The target is an acyl-CoA thioesterase from Pseudomonadota.

Target sequence: MNPHVFDQAIALTATADGEYTGATSPAYANMVGPFGGITAATVLNAVMLHPALLGEPLSLTVNFCAAMADGPFTVSAQPVRTNRSTQHWVMAVTQITASGDTETVVTASAVTAARRETWS

Starting minibinder sequence: DDDDDDFVPAQLRVYVEEGEDGELEFRAELTPLDDDDDDDPFLRALGQEIRDLLNFLRHLTGRDPRVVVVVN

The predicted pose of the binder on its target:
Amino acid sequence: MNPHVFDQAIALTATADGEYTGATSPAYANMVGPFGGITAATVLNAVMLHPALLGEPLSLTVNFCAAMADGPFTVSAQPVRTNRSTQHWVMAVTQITASGDTETVVTASAVTAARRETWS
Amino acid sequence: DDDDDDFVPAQLRVYVEEGEDGELEFRAELTPLDDDDDDDPFLRALGQEIRDLLNFLRHLTGRDPRVVVVVN
């Protein structure tokens, strides 16, 4: 995969701390099922871009709740607990339907952790 | 068009774990949440996308551990 295509596919624009807008990518369009891996990467990117981020990703759980439509979407990512060396995150992806309703298509959680400088 | 009949809800878990030899591993566990077992094209497509996610994790952590993928 061309790195520029991946970088563009996960691109997010912050609208507030922990609130982002993005859009589905034609390069990943028409895949069977959810946009699983690219959507998970986008949700993780929302965490990585958050100004309160502590550490680096340790775990990610993504629930693909409903079919995601091609087009724009909103990602939220919030640090819901910050400990000494870990941080716990909740995330969601929403889209506005043709009827104007907001639908949650993905929920997720993550743990980030401070990097240990020695592994002995 | 309103053709969304191929969706299968699922859970993906990805985490970093220390293996028995002290080396880090990326583990990815995919669990389809539909009790129908006829989704081979879905699982194949989703598995390909997991590779891109794992490459992103390598970039973010600066690590290149071995990878274990489990489909439940």

All structures, and every gain, loss or neutral effect described here, are computational estimates rather than measurements.

Step 1 introduces p.His59Arg + p.Thr61Ile into the binder's helix. His59 has no steady target contact, and Thr61 rests against target Glu56. The pair appears to improve predicted binding and becomes the parent sequence. Ile61 keeps the Glu56 contact, while Arg59 forms a salt bridge with target Asp7. That charge pairing is a plausible cause, though neither mutation is tested alone.

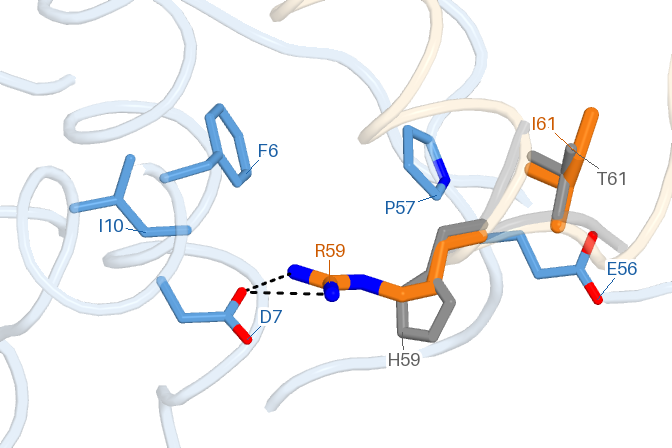
p.Thr61Ile and p.His59Arg near target Asp7 and Glu56, with old side chains gray, new ones orange and target residues blue. In every panel, a dashed line is a polar contact in that particular model; the description keeps to bonds found in a majority of the models.

Step 2 tests p.Phe7Tyr + p.Phe42Met + p.Asp52Leu. Loop residue Phe7 lies on target Pro34 and Phe64 through Ala67. In the helix, Phe42 touches target Phe35, and Asp52 meets target Phe6 and hydrogen-bonds to Tyr28. Against the parent sequence, the variant roughly ties on predicted affinity and is not kept. Tyr7 preserves its contacts, Met42 moves to target Pro34, and Leu52 trades the hydrogen bond for packing against target Tyr28 and Ile38.

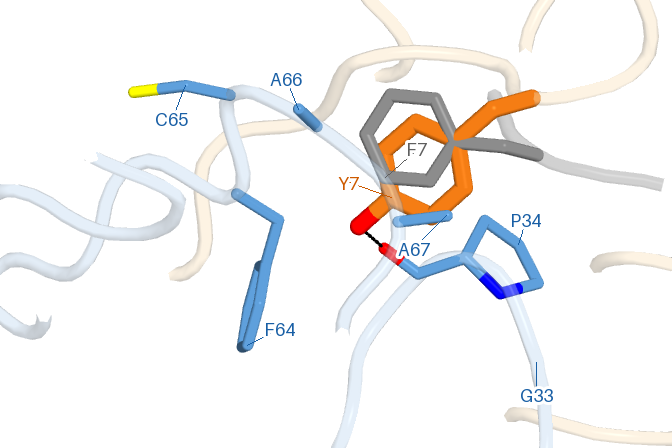
p.Phe7Tyr beside target Pro34 and Phe64 through Ala67.

Step 3 applies p.Asp6Tyr + p.Leu53Arg + p.Ile61Gln. Asp6 grazes target Val32, Leu53 covers target Ala40 and Ala41, and Ile61 contacts target Glu56. The mutations leave a much weaker predicted binder and are discarded. The pose shifts, with Arg53 turning to target Tyr28 and Gly37 and Gln61 only skimming target Met48. The small, nonpolar alanine patch probably cannot accommodate a long, charged side chain.

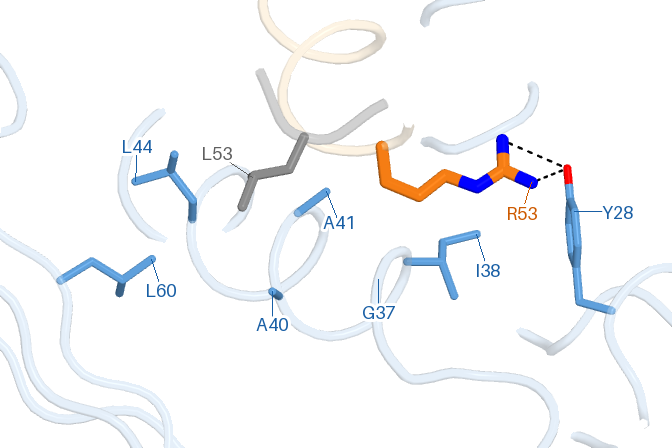
p.Leu53Arg among target Tyr28, Gly37, Ala40 and Ala41.

Step 4 makes two helix mutations, p.Leu53Val + p.Leu57Ile. Leu53 sits on target Ala40 and Ala41, and Leu57 on target Leu44 and Pro57. The pair appears to impair computed binding and is dropped. Val53 gains target Gly37 but loses Ala41, and Ile57 loses Pro57. Both remain hydrophobic, suggesting that leucine's reach and shape matter here.

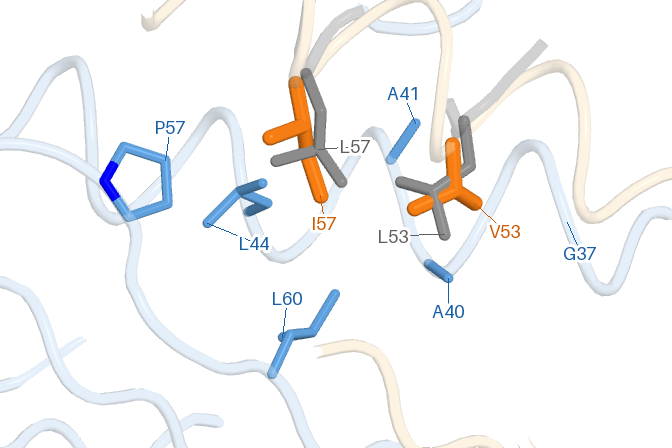
p.Leu53Val and p.Leu57Ile facing target Ala40, Ala41, Leu44 and Pro57.

Step 5 combines p.Phe42Tyr + p.Glu49Asp. Phe42 contacts target Phe35, and helix residue Glu49 lies against target Met31 and Gly36. The variant is predicted to roughly tie on affinity, so the parent sequence stands. Tyr42 moves to target Val32. Asp49 retains Met31 and hydrogen-bonds to the target backbone at Gly37, so a shorter acid seems adequate.

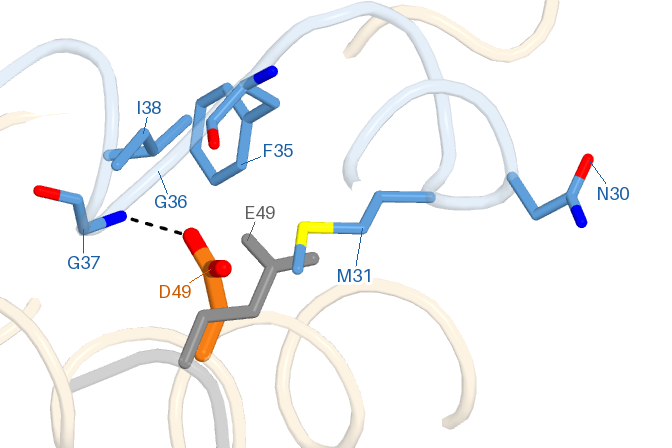
p.Glu49Asp near target Met31, Gly36 and Gly37.

Step 6 tests p.Leu12Gly + p.Leu60His. Leu12, in the binder's first strand, pairs its backbone with target Val62, while Leu60 in the helix contacts target Leu44, Met48 and Pro57. The result is a far weaker predicted binder, which is rejected. No reliable pose emerges. Glycine may loosen the strand, and histidine may suit the nonpolar patch poorly.

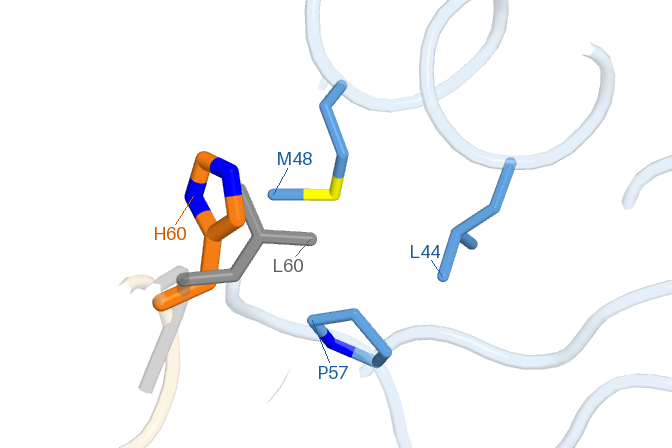
p.Leu60His with target Leu44, Met48 and Pro57.

Step 7 introduces p.Asp6Gly + p.Phe42Tyr + p.Leu46Phe. Asp6 brushes target Val32, Phe42 touches target Phe35, and helix residue Leu46 meets target Phe35 and Gly36. The set appears to have little effect on modelled binding and is not retained. Gly6 has no steady contact, Tyr42 meets target Pro34, and Phe46 spans target Gly36 and Phe64. Position 46 apparently has room for a larger hydrophobe.

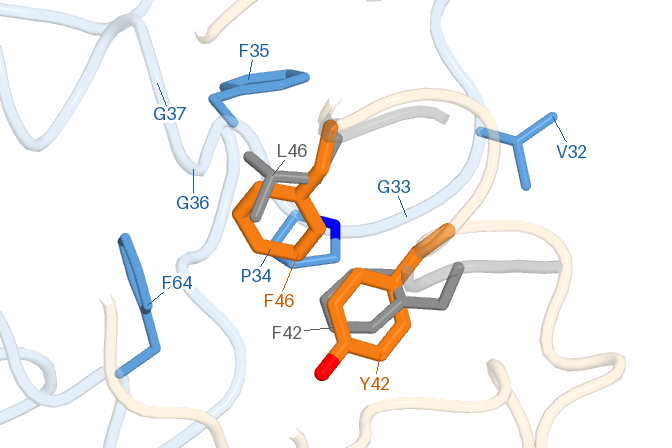
p.Leu46Phe and p.Phe42Tyr near target Pro34, Phe35, Gly36 and Phe64.

Step 8 applies p.Leu12Lys + p.Val16Thr + p.Phe56Tyr. Leu12 and Val16 pair with the target backbone at Val62 and Leu58, respectively. Helix residue Phe56 nestles among target Phe6, Ile10, Ala41, Leu44 and Asn45. Against the parent sequence, the variant loses heavily on predicted affinity and is discarded. It has no dependable pose. Each mutation adds polarity at a hydrophobic interface position, and any could be responsible.

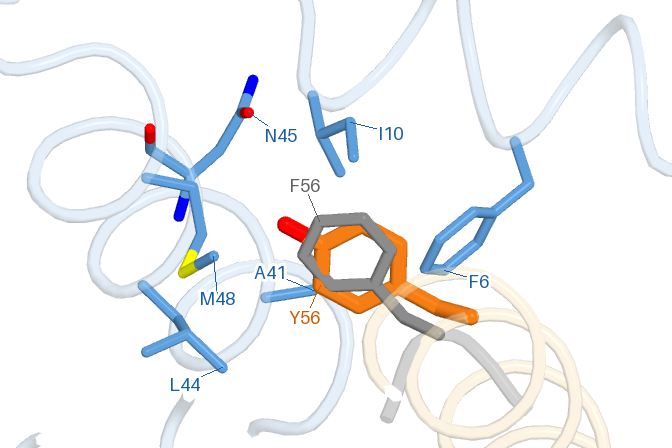
p.Phe56Tyr among target Phe6, Ile10, Ala41, Leu44 and Asn45.

Step 9 makes p.Gln11Asp + p.Leu12Met + p.Leu46Glu. Strand residue Gln11 touches target Thr61 and hydrogen-bonds to Asn63, Leu12 pairs with target Val62, and Leu46 contacts target Phe35 and Gly36. The mutations are expected to leave a much weaker binder and are dropped. Asp11 keeps only the hydrogen bond, Met12 stays paired and adds target Phe35 and Phe64, and Glu46 scarcely reaches Phe35. Replacing hydrophobic packing with charge at position 46 is one likely cost.

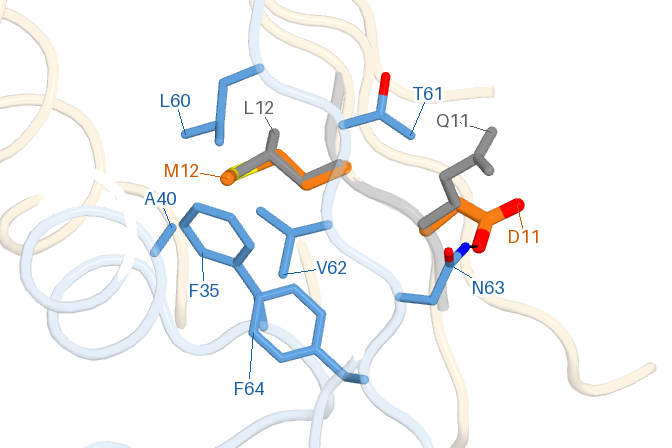
p.Leu12Met and p.Gln11Asp beside target Phe35 and Thr61 through Phe64.

Step 10 tests p.Glu17Gln + p.Glu18Pro + p.Phe42Tyr. Neither strand glutamate steadily contacts the target, and Phe42 rests on target Phe35. The set appears to improve predicted binding and becomes the parent sequence. Gln17 and Pro18 make no steady contacts, while Tyr42 lies on target Pro34. Tyr42 also appears in two neutral variants, and the contacts do not explain this gain.

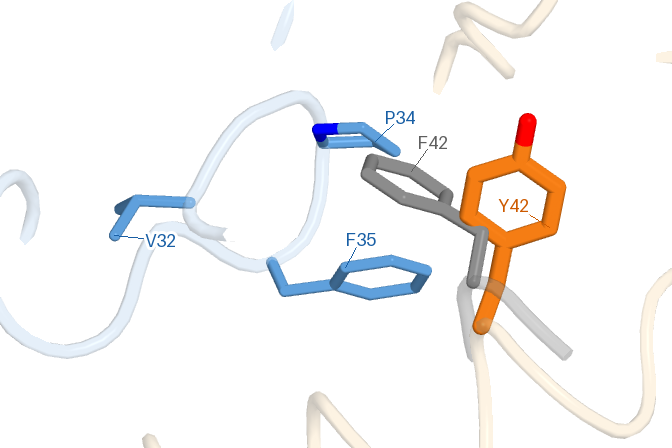
p.Phe42Tyr near target Val32, Pro34 and Phe35.

Step 11 combines p.Leu12Arg + p.Arg13Met + p.Ile50Val. Leu12 pairs with target Val62, its neighbor Arg13 touches target Thr61, and helix residue Ile50 grazes target Gly37. The variant loses by a wide margin on computed affinity and is rejected. The model cannot place it confidently. Every variant replacing Leu12 fares much worse, suggesting a specific need for leucine, although each also carries other mutations.

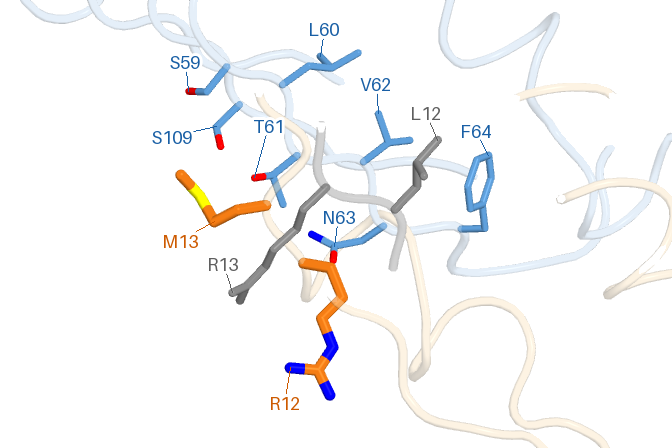
p.Leu12Arg and p.Arg13Met, laid onto the parent's pose, beside target Ser59 through Phe64.

Step 12 introduces p.Asp1Ser + p.Asp4Pro + p.Tyr15Val. In the N-terminal loop, Asp1 has no steady contact and Asp4 brushes target Ala67; strand residue Tyr15 lies on target Ser59. The mutations leave a stronger predicted binder, now the parent sequence. Ser1 and Pro4 make no steady contacts, and Val15 only skims target Leu58 and Ser59. Binder Arg13 now hydrogen-bonds to target Thr61, and binder Val16 reaches target Trp119. Valine's preference for strands may help, but the cause is unresolved.

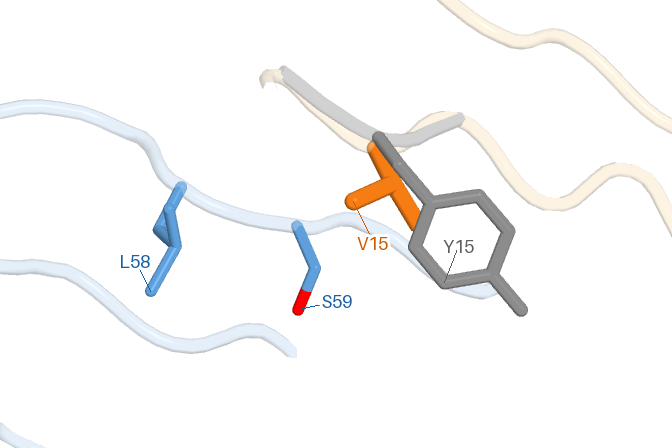
p.Tyr15Val beside target Leu58 and Ser59.

Step 13 applies p.Leu24Pro + p.Tyr42Ile + p.Glu49Lys. Leu24, in the second strand, contacts target Trp119, Tyr42 touches target Val32, and Glu49 lightly meets target Asn30, Gly36 and Gly37. The set appears to impair modelled binding severely and is discarded. Pro24 keeps its contact, Ile42 disengages, and Lys49 grazes target Phe35 and Gly37. Proline may disrupt the strand, and lysine cannot accept backbone hydrogen bonds as an acid can.

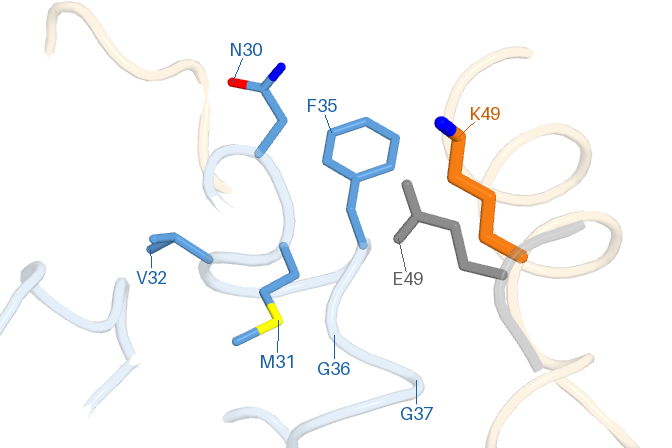
p.Glu49Lys near target Asn30, Phe35, Gly36 and Gly37.

Step 14 tests p.Asp38Asn + p.Asp52Leu. Loop residue Asp38 has no steady contact, while Asp52 touches target Met1 and Phe6 and hydrogen-bonds to Tyr28. Against the parent sequence, the variant wins on predicted affinity and replaces it. Asn38 remains uninvolved, and Leu52 settles among target Phe6, Tyr28, Met31 and Ile38. This hydrophobic cluster plausibly prefers leucine to an acid, though the tie in step 2 suggests that any benefit depends on context.

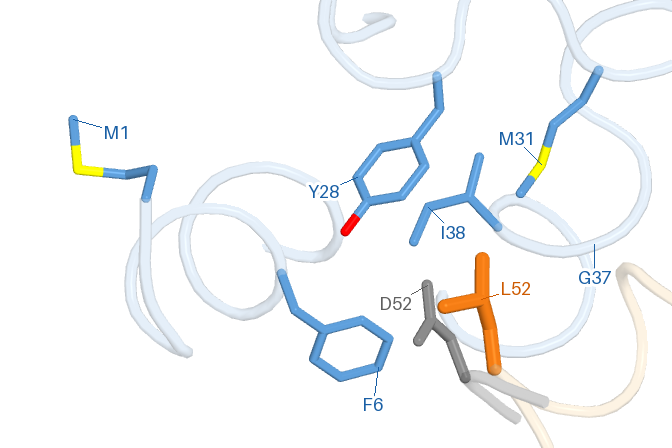
p.Asp52Leu among target Phe6, Tyr28, Met31 and Ile38.

Step 15 makes p.Gly47Ala + p.Asp64Glu, in the helix and the following loop. Neither original residue steadily touches the target. The pair leaves an about equally good predicted binder and is not kept. The replacements make no steady contacts either, consistent with mild changes outside the interface.

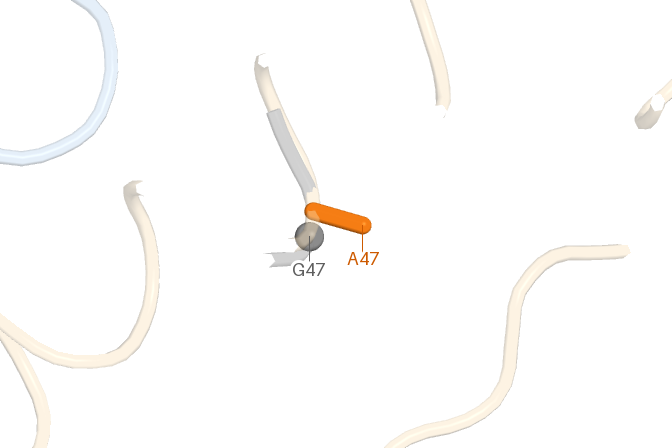
p.Gly47Ala, with no target residue close enough to draw.

Step 16 combines p.Ala10Met + p.Val16Phe + p.Leu46Asp. Strand residues Ala10 and Val16 pair with target Phe64 and Leu58, Val16 also packing against Leu58. Leu46 contacts target Val32, Gly36 and Phe64. The set appears to impair predicted binding greatly and is rejected. Both backbone pairings survive, and Met10 adds packing with target Pro34 and Phe64, but Phe16 loses its packing and Asp46 disengages. As in step 9, an acid at position 46 is a likely contributor.

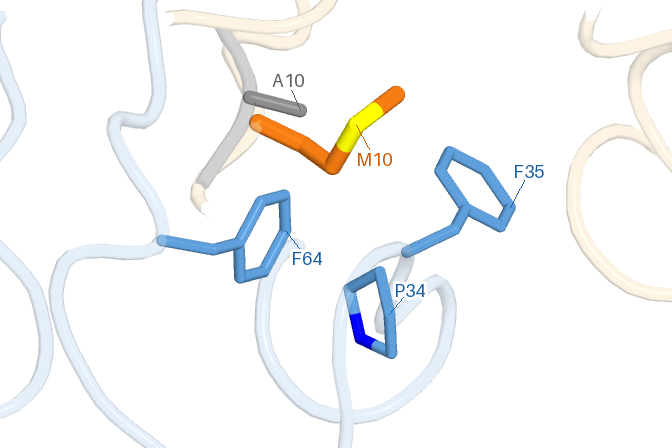
p.Ala10Met near target Pro34, Phe35 and Phe64.

The best design is the step 14 variant, which carries the mutations from steps 1, 10, 12 and 14. It is predicted to bind far better than the starting design, with a confidently modelled interface.

Final sequence: SDDPDDFVPAQLRVVVQPGEDGELEFRAELTPLDDDDNDDPYLRALGQEIRLLLNFLRRLIGRDPRVVVVVN

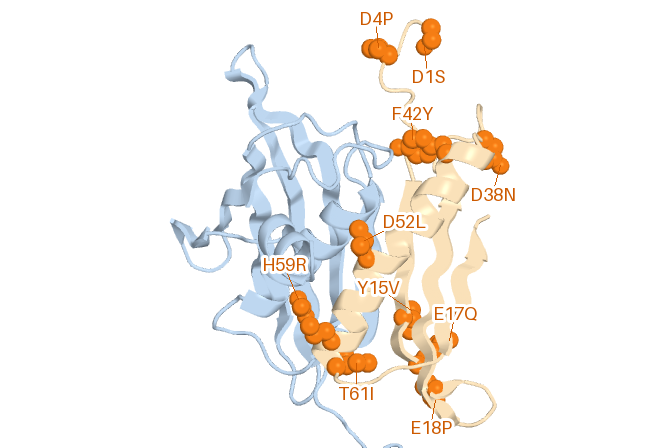
The final complex, with the target pale blue, the binder pale orange and side chains that differ from the start as orange spheres.

The predictions favor a binder that extends the target's sheet, with Ala10, Leu12, Val14 and Val16 pairing with target Phe64, Val62, Leu60 and Leu58. Binder Gln11 adds a hydrogen bond to target Asn63, and an aromatic residue at position 7 covers target Phe64 through Ala67.

Along the binder's helix, they favor a hydrophobic face: leucine or phenylalanine at 46, leucine at 52, 53, 57 and 60, and phenylalanine at 56. Polar side chains fit where they have partners, with Tyr42 and an acid at 49 bonding to the target's backbone and Arg59 pairing with target Asp7.

The predictions argue against replacing Leu12, placing an acid at 46 or lysine at 49, shortening or charging position 53, and adding polarity at 56 or 60. Because mutations are always tested together, these position-level preferences remain inferences.